Side-chain swaps in a nanobody designed against a bacterial glycosyltransferase

The target is a bacterial glycosyltransferase involved in cell wall biogenesis.

Target sequence, possibly a single domain: MHTNLDKIKLTVITPVFNGEAFIEGCLQNVIEQNCPFAEHLIVDGGSKDKTVKILEDYSKKHSHIRFISENDNGQSDAMNKGIKMAKGDIISFLNVDDIYSYSFSKNLK

Starting nanobody, numbered sequentially along the chain: QVQLVETGGGLVQAGGSLRLSCAASGRAISDLDVAWFRQAPGTEREFVALILEDDETLYADSVKGRFVISRDNDKNMAYLQMNSLKSEDTAIYYCGARLANPNRITLNPEDYDYWGQGTQVTVSS

Modelled complex:
């Protein structure tokens, strides 16, 4: 999936910590929305499991996926970091174990 | 090959200000993500501030509102303006850099490839 970063309207922000069991499904859910005006910004709070490796692999393959990785003390204001770095005018929060429905992406078009 | 040299450290009284400089050579600083880290005795290297190649910035909560990171692409320099200094800001400050990657924003020192020698900042009460 390719996204036009110059025309991003929506940033989907997902905070994650030790989310290896959920992160791939979360990433695939947003990929399947196929929304060219969206980016998916993951804010990793210092995961020690495979979360960051999965994020690295997906962000290389999918240009709409970006992530912020922090060190062991990333318990501070991760959501505010996500909001600061967002490219879209509209912010949506998606927990790593939640999903979007088809009607959500259709309403953004 | 990128080389980084920090300058501007020193002794300053609490409440004072100091400006650190990071001179880059070997590559245009406009191609880099540049970050400042610090390390006090007995601690791990701690993220302070980051400026991305597109000039977006991030700060550690402990310095937000007091420190300002910036850069000057024409001079190939990055800066850390440190205001309202506190004794807990005492540390060796390191400039780190990596080739810009717009899909990965990292606050972890192990992801930075180029480092300066560090400059000591000491805040006396």
């Amino acid at each position: 999936m390719h996204t036009n970063l110059d025309k991003i309207k929506l940033t989907v922000i997902t905070p994650v910590f030790n989310g290896e069991a959920f992160i791939e499904g979360c990433l695939q859910n947003v990929i399947e929305q196929n929304c060219p005006f969206a980016e998916h910004l993951i804010v990793d709070g210092g995961s020690k499991d495979k979360t960051v490796k999965i994020l690295e692999d997906y962000s290389k393959k999918h240009s709409h996926i970006r992530f912020i990785s922090e060190n062991d003390n990333g318990q501070s204001d991760a959501m505010n970091k996500g909001i600061k770095m967002a490219k879209g005018d509209i912010i949506s929060f998606l927990n790593v174990d939640d999903i979007y429905s088809y009607s959500f992406s259709k309403n953004l078009k | 090959q990128v080389q980084l040299v920090e300058t501007g450290g020193g002794l300053v009284q609490a409440g004072g200000s100091l400006r650190l400089s990071c001179a880059a050579s070997g590559r245009a600083i406009s191609d880099l993500d540049v970050a400042w880290f610090r390390q006090a005795p007995g601690t791990e290297r701690e993220f302070v501030a980051l400026i991305l190649e597109d000039d977006e910035t991030l700060y550690a909560d402990s310095v937000k509102g007091r420190f300002v990171i910036s850069r000057d692409n024409d001079k190939n320099m990055a800066y850390l303006q440190m205001n309202s200094l506190k004794s807990e800001d005492t540390a060796i400050y390191y400039c780190g850099a990596r080739l810009a990657n717009p899909n990965r924003i990292t606050l972890n020192p192990e992801d930075y490839d180029y480092w300066g020698q560090g400059t000591q900042v000491t805040v006396s009460s």

All structures here are predicted, and every binding outcome is computed from their interfaces rather than measured.

Round 1 evaluates L107V. This binder is predicted to bind more weakly than the starting design, which remains the incumbent. Leu107, in the binder's CDR3 loop, forms a backbone hydrogen bond with target Ser69 and rests against target Glu70 and Lys81. The variant cannot be placed reliably, so its contacts are unknown, but valine may be too short to reach that surface.

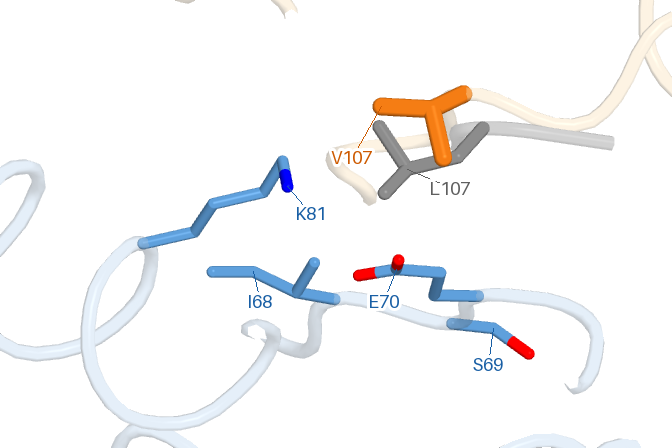
L107V, with the old side chain in gray, the new one in orange and target Ile68, Ser69, Glu70 and Lys81 in blue. Here and below, any dashes link polar atoms that lie close in one sampled model; the text goes by what most predictions agree on, which may be fewer bonds.

In round 2, N103M is expected to improve binding and is carried forward. Both residues at this CDR3 position pair with target Phe67 through the backbone. Elsewhere, binder Asn108 gains a hydrogen bond to target Asn71, while binder Arg104 loses one to target Ser69. This exchange does not clearly explain the gain.

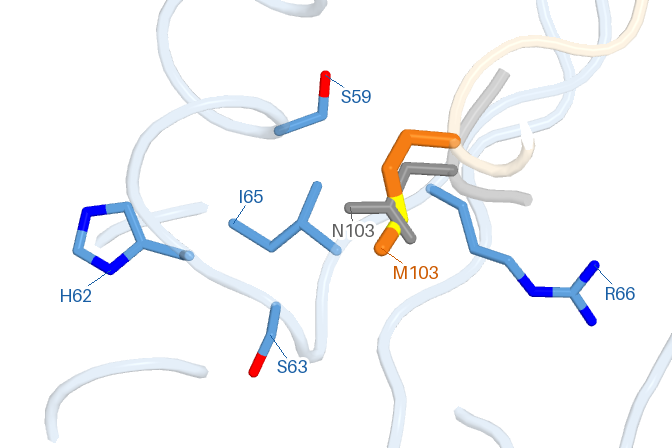
N103M, shown with target Ser59, His62, Ser63, Ile65 and Arg66.

Once E56L/T106H is introduced in round 3, the modelled interaction weakens greatly. In the incumbent, CDR2 residue Glu56 lies against target Met85 and forms an internal salt bridge with Arg104, while CDR3 residue Thr106 only grazes target Ser69. No dependable arrangement emerges for the variant. Breaking the link between the loops or adding a bulky ring could be responsible, but the effects cannot be separated.

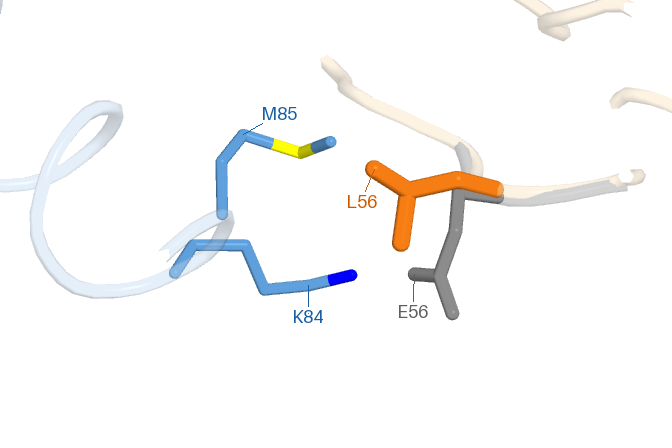
E56L overlaid on the earlier design's pose, beside target Lys84 and Met85.

The swap in round 4 is L58I, and the predicted hold on the target is much looser. Binder Leu58, in CDR2, nestles against target Lys81, Lys84 and Met85, where the lysines' hydrocarbon stems can offer a nonpolar surface. The variant's placement is uncertain. Isoleucine has the same size but branches nearer the backbone, suggesting that shape matters here.

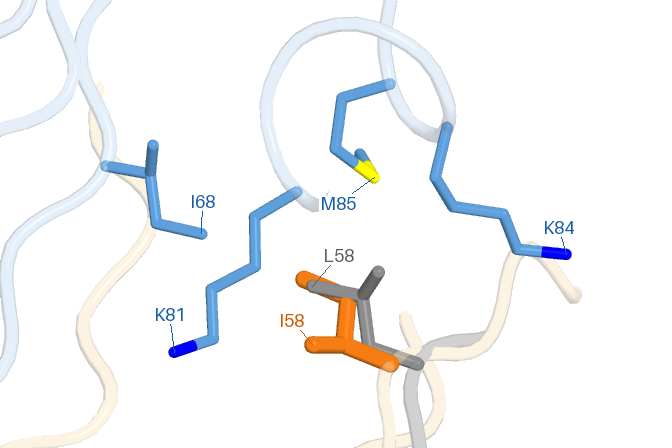
L58I, shown with target Ile68, Lys81, Lys84 and Met85.

In silico, T106L in round 5 should lower affinity for the target. Binder Thr106 has only marginal contact with target Ser69, and the variant yields no trustworthy complex, so contacts leave the loss unexplained. A small polar residue may suit this part of the loop better than a larger one.

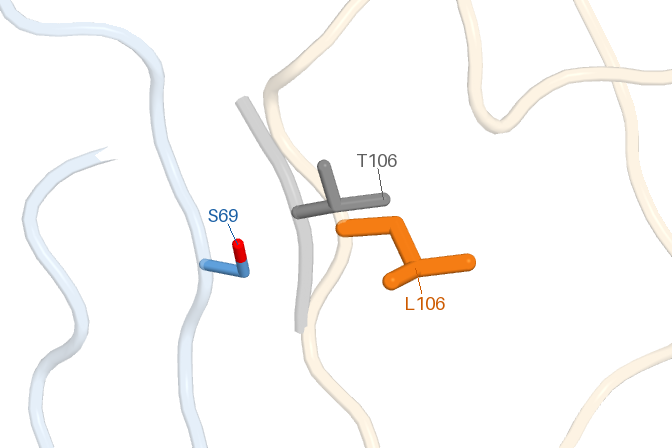
T106L beside target Ser69.

Round 6 evaluates M103G/T106S. This binder is predicted to bind about as strongly as the incumbent and is not adopted. Its Gly103 keeps the backbone bond to target Phe67, and Ser106 still just brushes target Ser69. Binder Leu107 adds contact with target Ile68, and binder Asn108 a hydrogen bond to Ser69. The side chain at 103 appears dispensable, unless the swaps offset each other.

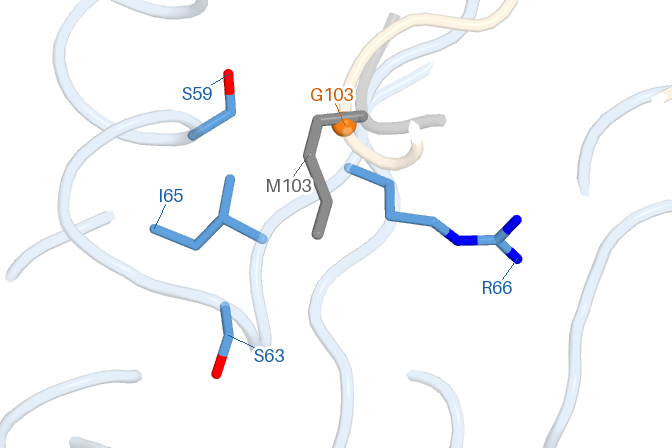
M103G, shown with target Ser59, Ser63, Ile65 and Arg66.

In round 7, I105V/L107Q is expected to weaken binding sharply. Binder Ile105, in CDR3, pairs its backbone with Phe67 and Ser69 of a target strand and sets its side chain against target Ile68 and Met85. Binder Leu107 extends that pairing and covers target Glu70 and Lys81. The variant has no well-defined position. Shortening one nonpolar side chain and making the other polar plausibly erodes the packing, though neither swap can be blamed alone.

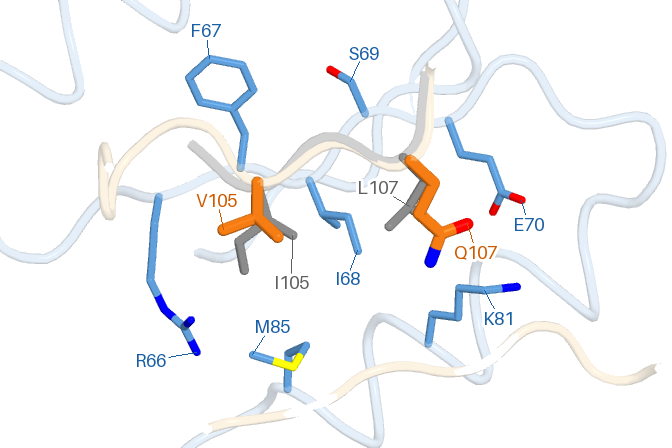
I105V/L107Q overlaid on the earlier design's pose, with target Arg66 to Glu70, Lys81 and Met85.

Once L58V is introduced in round 8, the computed interaction becomes far weaker. The incumbent's Leu58 spans target Lys81, Lys84 and Met85, whereas the variant's contacts cannot be assigned. Valine branches early, like isoleucine, and is smaller, so it probably fills this patch poorly.

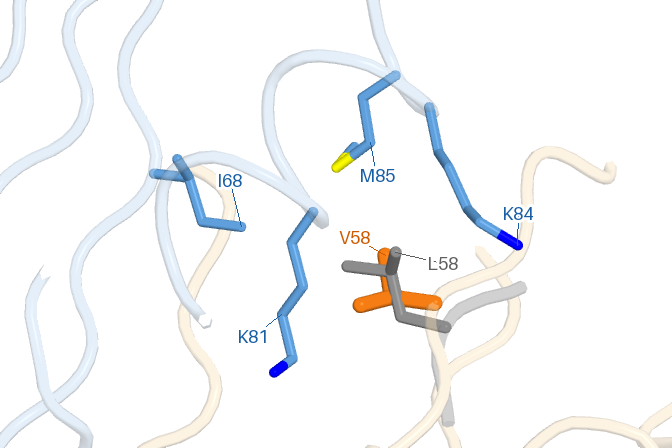
L58V, shown with target Ile68, Lys81, Lys84 and Met85.

The swap in round 9 is E110S, and the predicted hold on the target is looser. Binder Glu110, in CDR3, forms a hydrogen bond with Asn71 in a target loop. The variant's binding geometry is unresolved, but serine is probably too short to preserve that bond.

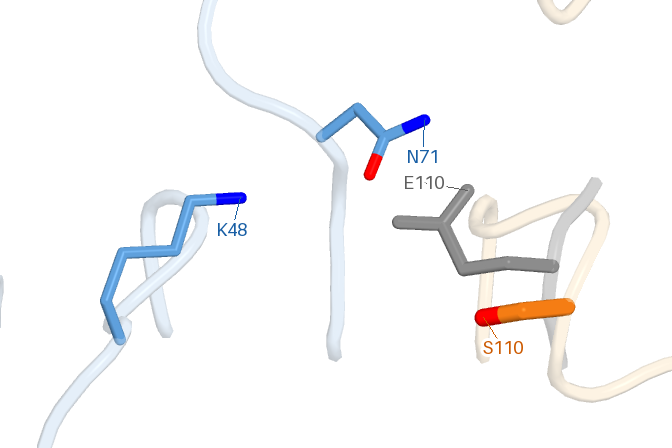
E110S, shown with target Lys48 and Asn71.

In silico, L107D in round 10 should lower affinity substantially. The swap removes the leucine lying across target Glu70 and Lys81, and no reliable complex results. Aspartate could in principle pair with the lysine, but it offers little nonpolar surface and may be repelled by the glutamate. Charged target residues do not necessarily call for a charged partner.

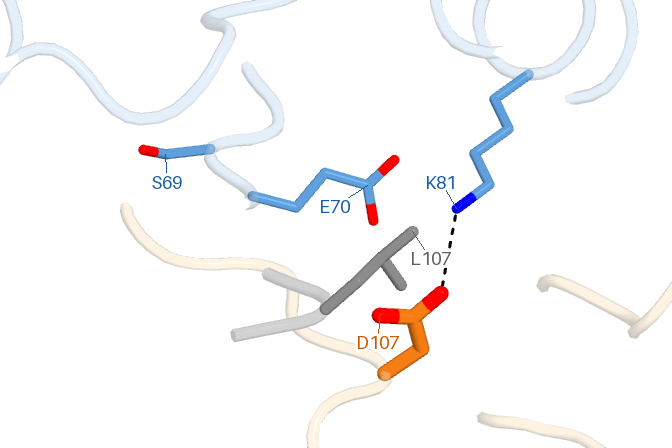
L107D, shown with target Ser69, Glu70 and Lys81.

Round 11 evaluates L58W. This binder is predicted to bind far more weakly than the incumbent. Its position on the target is uncertain, but tryptophan's large, rigid ring probably cannot fit where leucine meets target Lys81, Lys84 and Met85. Extra hydrophobic bulk seems no substitute for a matching shape.

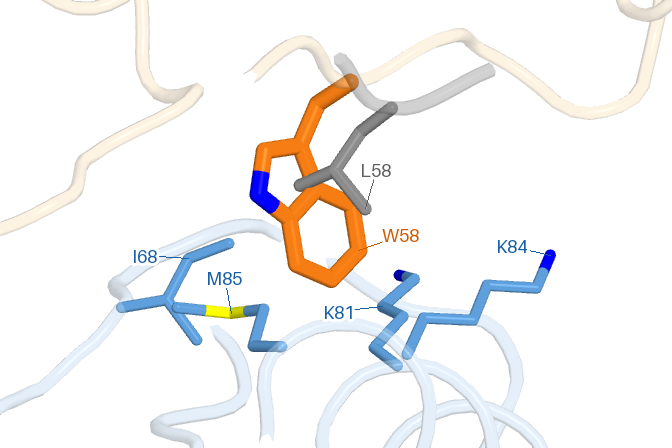
L58W, shown with target Ile68, Lys81, Lys84 and Met85.

In round 12, R104H is expected to improve binding greatly, and it joins N103M in the incumbent. Arg104, in the binder's CDR3, touches target Phe67 while its charge pairs with the binder's own Glu56. His104 gives up that salt bridge, keeps the Phe67 contact, and adds both packing and a hydrogen bond with target Ser69. A compact ring with polar nitrogens seems well suited to these neighboring aromatic and hydroxyl groups.

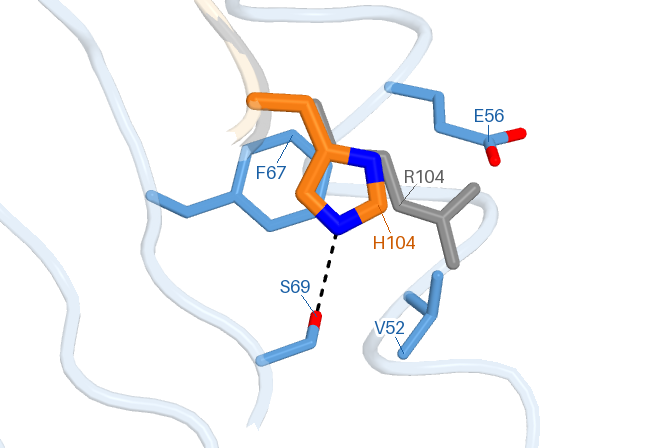
R104H, shown with the target's Val52, Glu56, Phe67 and Ser69.

Once L107Y is introduced in round 13, the modelled interaction weakens. Binder Tyr107 retains the backbone bond to target Ser69 and the contact with Lys81, but trades Glu70 for Ile68. Binder Leu58 loses target Lys81, and binder Asn108 loses its contact with target Glu70 and a hydrogen bond to Asn71. Binder Lys64 also comes near the similarly charged target Lys84. The ring appears to unsettle the wider interface, outweighing a new contact between binder Met103 and target Arg66.

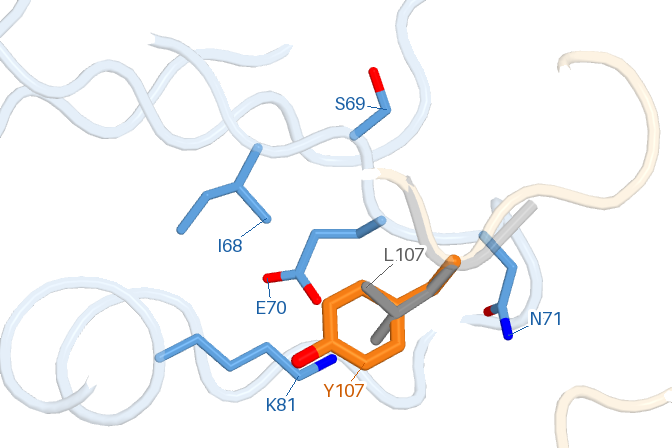
L107Y, shown with target Ile68 to Asn71 and Lys81.

The swaps in round 14 are H104T/N108F, and the predicted hold on the target is much looser. In the incumbent, His104 engages target Phe67 and Ser69, while Asn108 lies against target Glu70 and Asn71 and bonds to the latter's backbone and side chain. The variant cannot be positioned with confidence. Threonine lacks histidine's ring and phenylalanine lacks asparagine's amide, so either or both could account for the loss.

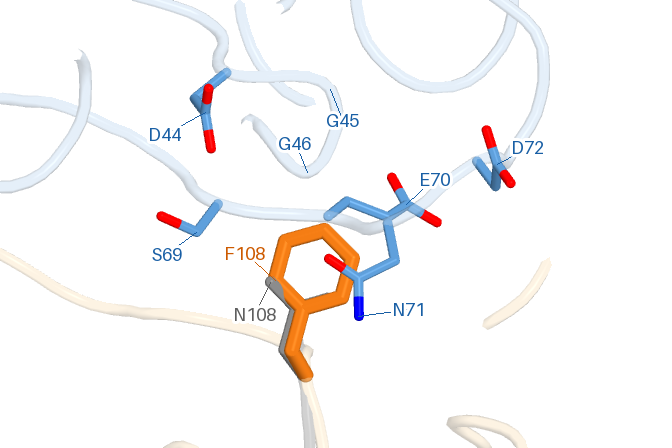
N108F overlaid on the earlier design's pose, with target Asp44 to Gly46 and Ser69 to Asp72.

In silico, L58M in round 15 should lower affinity for the target. Binder Met58 still meets target Lys81 and Met85 but no longer Lys84. Target Asn71 also loses its packing with binder Asn108 and its hydrogen bond with binder Glu110. Flexible methionine seems to reproduce only part of leucine's fit.

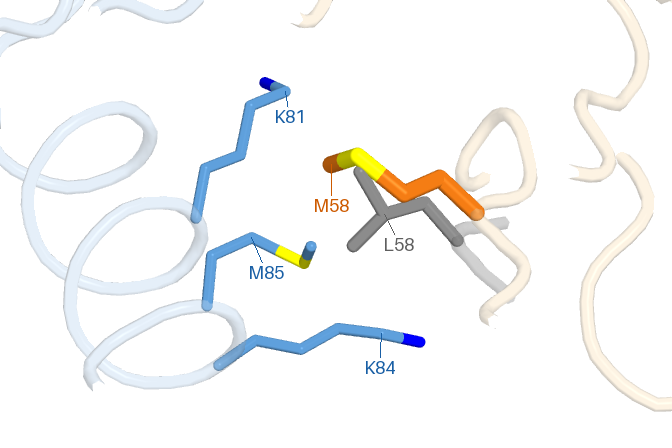
L58M, shown with target Lys81, Lys84 and Met85.

Round 16 evaluates T106S/L107M. This binder is predicted to bind more strongly than the incumbent and replaces it. Its Ser106, like the threonine before it, scarcely contacts target Ser69. Binder Met107 preserves the backbone bond to Ser69 and the contacts with target Glu70 and Lys81, and also reaches Ile68. A long, pliable side chain may cover this surface more fully, although neither swap is tested alone.

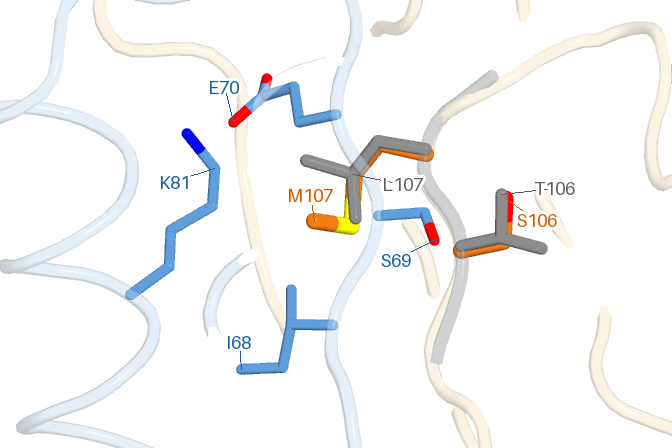
T106S/L107M, shown with target Ile68, Ser69, Glu70 and Lys81.

The best design overall carries N103M/R104H/T106S/L107M. Its interface is modelled with confidence, and it is predicted to bind far more strongly than the starting nanobody.

Final sequence: QVQLVETGGGLVQAGGSLRLSCAASGRAISDLDVAWFRQAPGTEREFVALILEDDETLYADSVKGRFVISRDNDKNMAYLQMNSLKSEDTAIYYCGARLANPMHISMNPEDYDYWGQGTQVTVSS

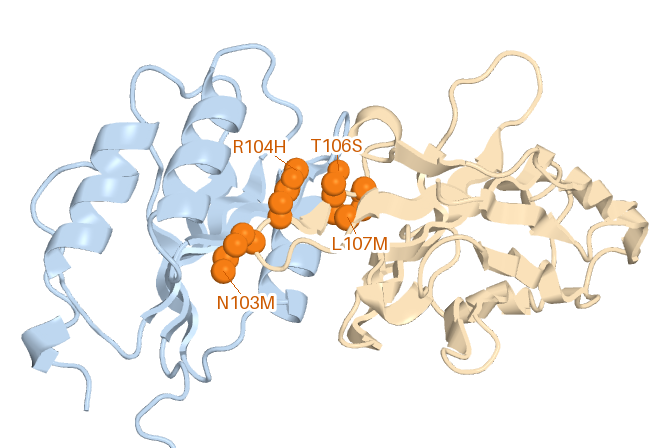
The whole final complex, with the target in pale blue, the binder in pale orange and side chains that differ from the start as orange spheres.

The predictions favor a binder whose CDR3 backbone, at positions 103, 105 and 107, pairs with the target strand at Phe67 and Ser69. Along this segment they favor histidine at 104 for packing and hydrogen bonding, and a long nonpolar residue at 107, either leucine or methionine, the latter tested only with Ser106. Methionine is preferred to asparagine at 103, although the contact there is through the backbone, and 106 is best kept small and polar. Binder Ile105 supplies nonpolar packing and Asn108 and Glu110 bond to target Asn71. All are worth retaining, though only Glu110 is tested alone.

In CDR2, Leu52, Glu56 and Leu58 gather around Met85 of the target helix, and leucine at 58 outperforms every alternative tried. The predictions argue against early branching, a large ring or methionine at 58, valine, aspartate or tyrosine at 107, added bulk at 106, and removal of the polar side chains that reach target Asn71.